Engineer: A phenylalanine stands out on a loop of our target, the S1 motif domain of Clostridium beijerinckii polyribonucleotide nucleotidyltransferase.

The target sequence is: GEVYLGKVTKITTFGAFVEILPSKEGLVHISKLAKERVNKVEDVVSIGDEILVKVTEIDNQGRINLSRK

The starting binder, a nanobody, is: QVQLQESGGGLVQAGGSLRLSCTTSGFTDSNSIISWFRQAPGEEREFVGAIDVLTGRTDYADSVKGRFTISRDNAKNTFYLQMNSLKTEDTAVYYCAKSPESSDAEDDDEVDYWGQGTQVTVSS

Predicted complex (target, then binder):
Amino acid sequence: GEVYLGKVTKITTFGAFVEILPSKEGLVHISKLAKERVNKVEDVVSIGDEILVKVTEIDNQGRINLSRK
Amino acid sequence: QVQLQESGGGLVQAGGSLRLSCTTSGFTDSNSIISWFRQAPGEEREFVGAIDVLTGRTDYADSVKGRFTISRDNAKNTFYLQMNSLKTEDTAVYYCAKSPESSDAEDDDEVDYWGQGTQVTVSS
């Protein structure tokens, strides 16, 4: 559950990739971008935005799941 | 073990339609992306489209957008690729694939499980 100030590097239909440390990225799934239902990822974030994210899970291949609050 | 099996491939005339099936076993549905890729002889494997199992949202490569549709059945064990307005350049072996929701759906290096592939041949 660590919190990072991350930078949005890529927008996809399913979420946003966020660089939290040099050479470390995670995905904020669209269901985790806001407490409210989000229609489109680009409605709430843009590439280059700095956002606070929390690490919720790291899978067995080191892939990082993130949540925005 | 997770297994994916494609079916429904075959020969179809240009302008025609075909529906591929991807039957899944041995995995939980909710935190996965199911993707379709294709590979023509001598070409690199190409992303076709994906569905986020949790949300039902879909995304497609520009080359197929508006012609191909991904869906799932009521039992949630089968995913479909409906291909309409087929062109000869759609000829390829089509693969379904499973990756976690934390992956980039377009990146085939992030796929956890691949199907065996099914041949689609579009004749003019």

Analyst: Every structure and binding effect here is computed rather than measured. Numbering runs sequentially along each chain, not by an antibody scheme.

Engineer: Would the binder bind better or worse after changing leucine 54 to arginine, arginine 57 to serine and proline 100 to alanine?

Analyst: Worse, the predictions say. Neither this candidate nor the start settles into a reliable pose, so contacts cannot explain it. The start remains the parent sequence.

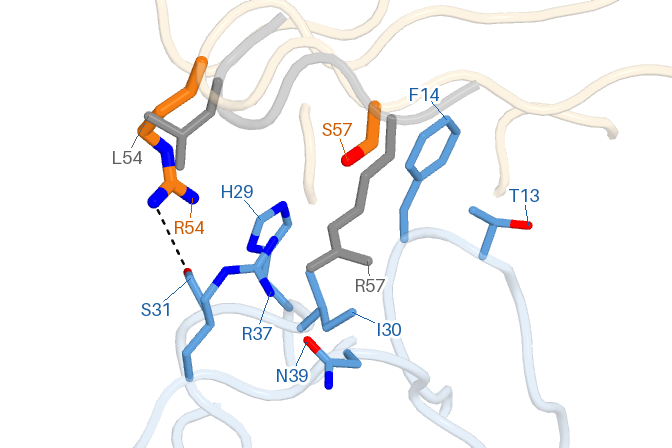
Arginine 57 to serine and leucine 54 to arginine, with old side chains gray, new ones orange, and target residues, including Phe14 and His29, blue. These views use one predicted model apiece and draw its polar contacts as dashes; some don't hold up in repeat predictions, and the text doesn't count them.

Engineer: What's the verdict on glutamate 101 to tyrosine, serine 102 to tyrosine and glutamate 110 to aspartate?

Analyst: Favorable: much stronger predicted binding, and a credible pose appears. In CDR3, Tyr101 rests against target His29 and Asn65, hydrogen bonding to Lys32 and Asn65. Tyr102 lies across target Leu27, Glu57, Asp59, Arg63 and Asn65, hydrogen bonding to that aspartate. Asp110 makes a backbone hydrogen bond with target Arg63. Tyrosine's broad ring and polar tip plausibly suit this mixed surface, though no replacement is isolated. All three enter the parent sequence.

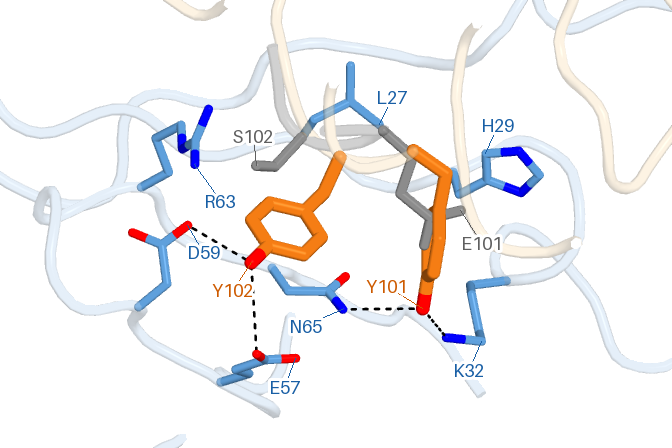
Serine 102 to tyrosine and glutamate 101 to tyrosine, beside target Leu27, His29, Arg63 and Asn65.

Engineer: Does arginine 57 to leucine help or hurt?

Analyst: It helps predicted binding, and is kept. This CDR2 arginine touches target Phe14 and Ile30 and hydrogen bonds to the backbone of Val38 and Asn39, but sits near the target's positive Arg37. Leucine keeps both hydrophobic contacts and adds target Thr13. Relief from repulsion probably outweighs losing those bonds and the one from Tyr101 to target Asn65.

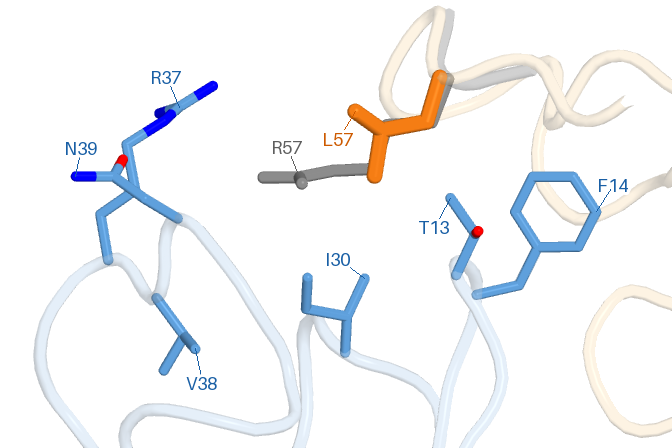
Arginine 57 to leucine, with target Thr13, Phe14, Ile30 and Arg37.

Engineer: Evaluate threonine 58 to valine, tyrosine 101 to histidine and valine 111 to glutamine: better, worse or equivalent?

Analyst: Equivalent, as modelled, so the parent sequence stays. Histidine preserves a ring against target His29, position 58 only grazes the target either way, and 111 makes no lasting contact. Binder Asp110 gains a salt bridge to target Arg63, without evident net benefit.

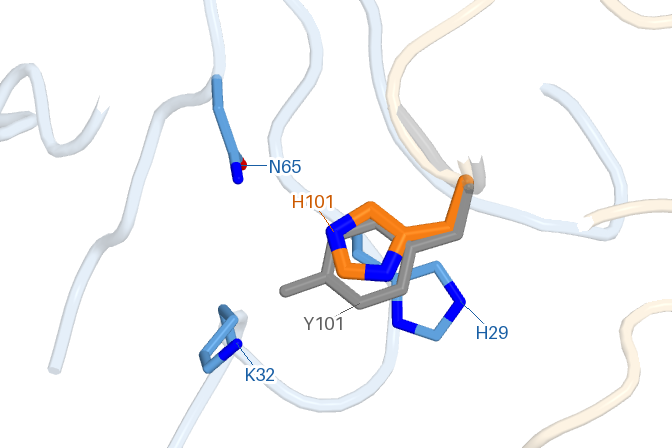
Tyrosine 101 to histidine, near target His29, Lys32 and Asn65.

Engineer: What's the likely effect of tyrosine 101 to serine and alanine 105 to phenylalanine?

Analyst: Likely a loss in predicted binding, so neither is kept. Serine only brushes target Leu27 and His29, giving up the ring's packing. Phe105 adds target Thr12 to its Phe14 contact, and salt bridges form to target Lys10 and Arg63. The missing ring may outweigh these gains, or bulk at 105 may itself be costly.

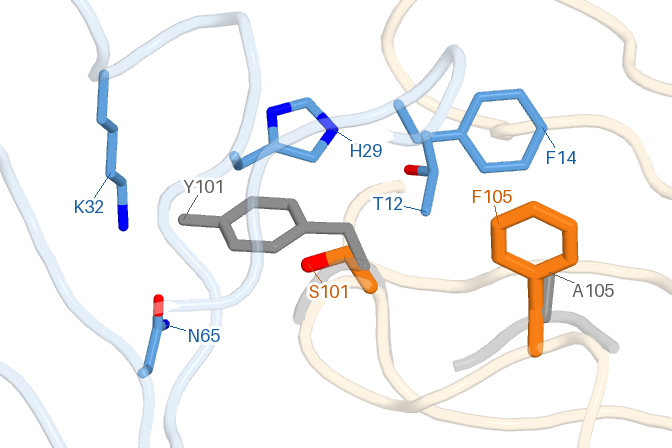
Tyrosine 101 to serine and alanine 105 to phenylalanine, with target Thr12, Phe14 and His29.

Engineer: Classify isoleucine 51 to phenylalanine with aspartate 112 to glutamine: affinity-enhancing, affinity-reducing or neutral?

Analyst: Sharply affinity-reducing, by prediction, and both are dropped. Asp112 in CDR3 hydrogen bonds to target Gln61 and pairs with the charge of Arg63, whereas neutral glutamine merely skims that arginine. Position 51 loses its faint touch on target Phe14, and other CDR2 packing on His29 and Thr13 goes too. Either replacement could contribute.

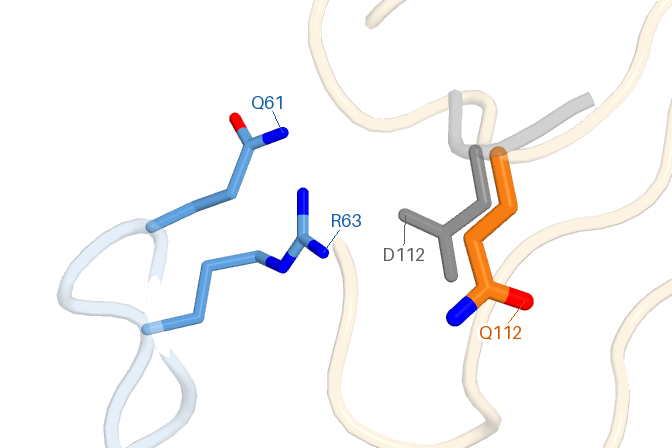
Aspartate 112 to glutamine, beside target Gln61 and Arg63.

Engineer: Is binding better or worse after serine 32 to phenylalanine, aspartate 108 to alanine and aspartate 109 to serine?

Analyst: Better, in the predictions, and all three join the parent sequence. None of the new residues, in CDR1 or CDR3, holds a target contact, but Tyr101 regains its packing and hydrogen bond with target Asn65. The effect may be indirect, through loop shape or reduced negative charge.

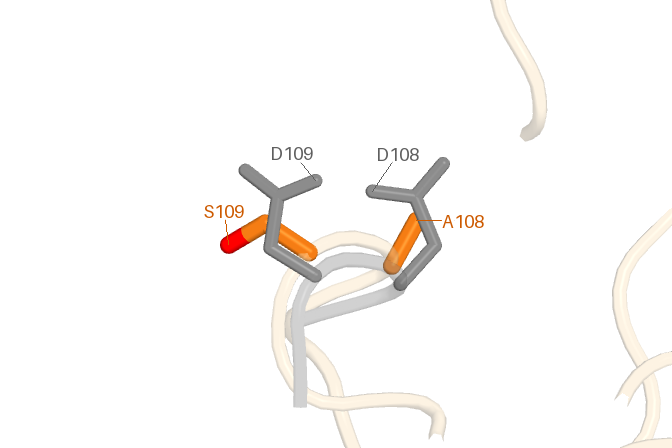
Aspartate 109 to serine and aspartate 108 to alanine, with no target residue close enough to draw.

Engineer: What's the verdict on isoleucine 33 to phenylalanine, alanine 50 to leucine and the binder's aspartate 59 to tyrosine?

Analyst: Unfavorable: far weaker computed binding. All three original residues lie against target Phe14. Phe33 and Leu50 still do, but Tyr59 loses that contact and the hydrogen bond to target Thr13. Binder Asp52 and Leu57 also leave Phe14, suggesting that the added bulk crowds a snug pocket. The parent sequence stands.

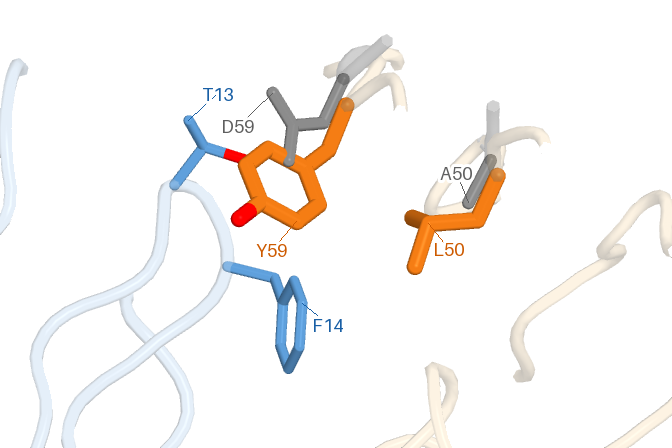
Aspartate 59 to tyrosine and alanine 50 to leucine, with target Thr13 and Phe14.

Engineer: Do aspartate 52 to arginine and aspartate 104 to tyrosine help or hurt?

Analyst: They hurt predicted binding badly and are discarded. In the parent sequence, Asp52 touches target Phe14 and hydrogen bonds to His29, while Asp104 forms a salt bridge with target Lys10 and rests on Phe17. The candidate has no dependable pose, perhaps because these polar anchors are gone.

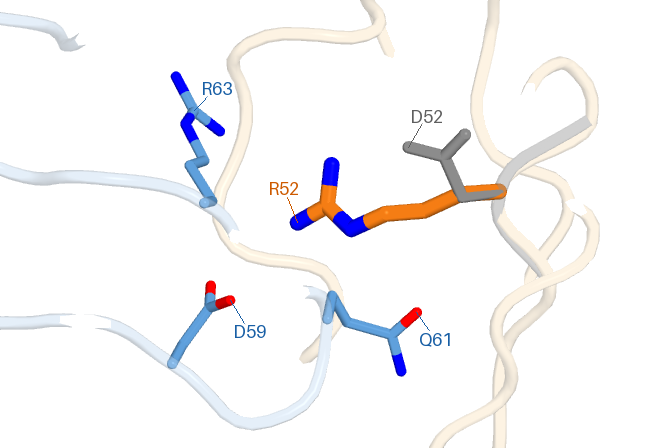
Aspartate 52 to arginine, with the old binder overlaid on the new pose near target Asp59, Gln61 and Arg63.

Engineer: Evaluate serine 103 to alanine with glutamate 106 to arginine.

Analyst: A slightly better binder, as predicted, and both carry forward. Position 103 trades a glancing contact with target Leu27 for one with Arg63, still brushing Phe17. Position 106 has no steady partner either way. These contacts don't explain the small gain.

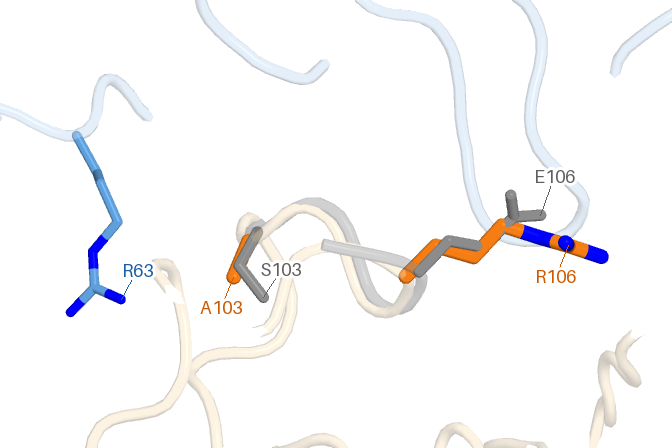
Serine 103 to alanine and glutamate 106 to arginine, with target Arg63.

Engineer: What's the likely effect of aspartate 52 to isoleucine, tyrosine 101 to threonine and aspartate 112 to tryptophan?

Analyst: A large expected loss in binding, with no trustworthy pose. The original side chains hydrogen bond to target His29, Asn65 and Gln61 respectively, and Asp112 also pairs with Arg63. Removing them together probably strips away too much support. The parent sequence is unchanged.

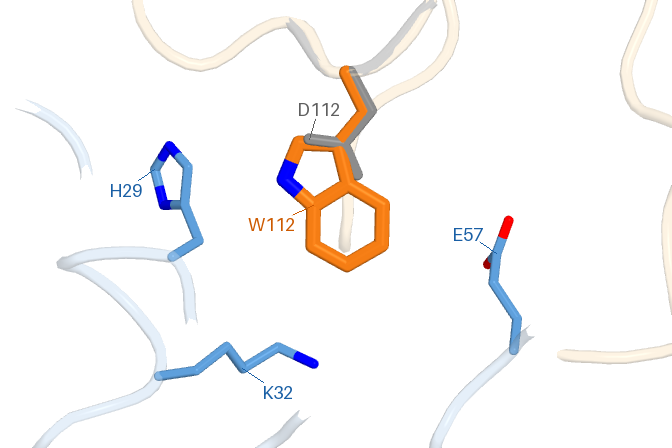
Aspartate 112 to tryptophan, with the old binder overlaid on the new pose near target His29, Lys32 and Glu57.

Engineer: How would you classify valine 53 to arginine, leucine 54 to lysine and tyrosine 102 to phenylalanine?

Analyst: Neutral for predicted affinity, so none is adopted. Positions 53 and 54 hardly engage the target. Phe102 loses the hydrogen bonds to target Glu57 and Asp59, yet keeps the packing and adds Ile64. That suggests the ring matters more than its hydroxyl.

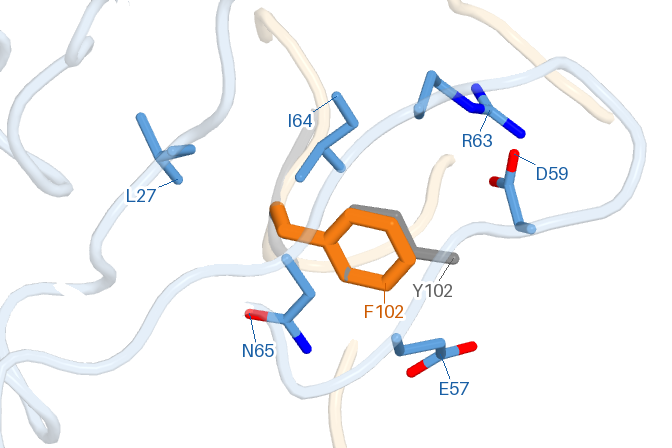
Tyrosine 102 to phenylalanine, among target Leu27, Glu57, Asp59 and Ile64.

Engineer: Better or worse after leucine 57 to threonine, proline 100 to alanine and tyrosine 102 to serine?

Analyst: Far worse, as modelled, and the parent sequence stays. Ser102 hydrogen bonds to target Asp59 and Arg63 but packs only against the arginine. Thr57 loses target Ile30, Ala100 scarcely reaches Arg63, and binder Tyr101 lets go of Asn65. The smaller side chains seem to leave too much surface uncovered.

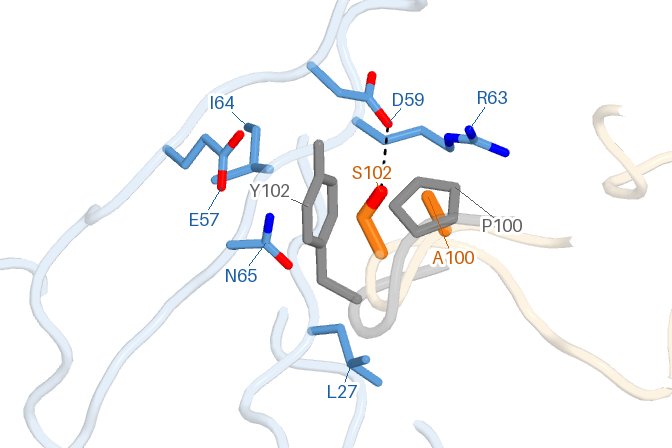
Tyrosine 102 to serine and proline 100 to alanine, with target Leu27, Asp59, Arg63 and Asn65.

Engineer: What's the verdict on proline 100 to aspartate and tyrosine 101 to glutamine?

Analyst: Unfavorable: much weaker predicted binding, so neither is retained. Asp100 gains a salt bridge to target Arg63, but Gln101 only grazes Leu27, His29 and Asn65, and binder Tyr102 loses target Glu57. Losing the aromatic ring, proline's rigidity or both may unsettle CDR3.

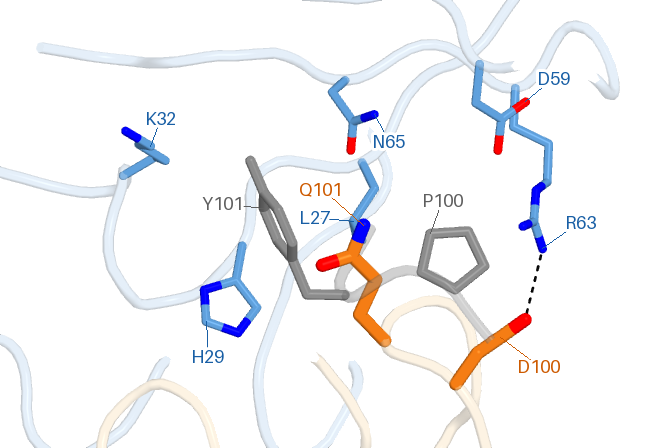
Tyrosine 101 to glutamine and proline 100 to aspartate, with target His29, Arg63 and Asn65.

Engineer: Which candidate is best overall?

Analyst: The parent sequence last updated with Ala103 and Arg106. It also carries Phe32, Leu57, Tyr101, Tyr102, Ala108, Ser109 and Asp110, and is predicted to bind far better than the start, with a confidently modelled interface.

Its sequence is: QVQLQESGGGLVQAGGSLRLSCTTSGFTDSNFIISWFRQAPGEEREFVGAIDVLTGLTDYADSVKGRFTISRDNAKNTFYLQMNSLKTEDTAVYYCAKSPYYADARDASDVDYWGQGTQVTVSS

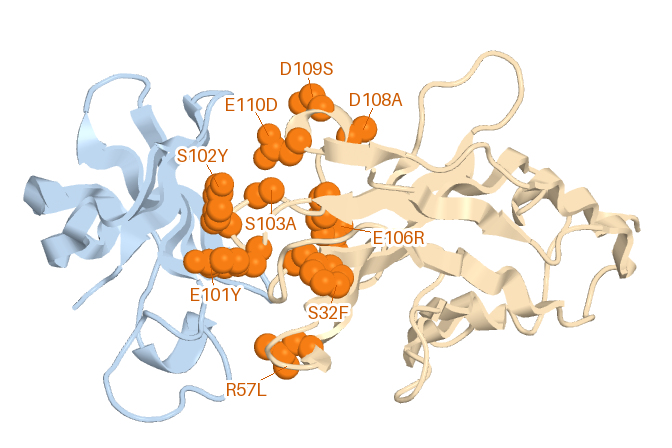
The final complex, with the target pale blue, the binder pale orange and side chains that differ from the start as orange spheres.

Engineer: So what does this target want from a binder?

Analyst: The predictions favor enclosing target Phe14 with modestly sized side chains: binder Ile33, Ala50, Asp52, Leu57, Asp59 and Ala105. Position 57 does better hydrophobic than positive, and Asp52 also supplies a hydrogen bond to target His29.

In CDR3, they favor Pro100 followed by aromatic rings at 101 and 102, covering the target's strands, with Asp104 and Asp112 facing target Lys10 and Arg63. Although most evidence comes from combined replacements, it argues against crowding Phe14, removing those acidic anchors, or trading the rings for small or flexible polar side chains, even when new salt bridges appear.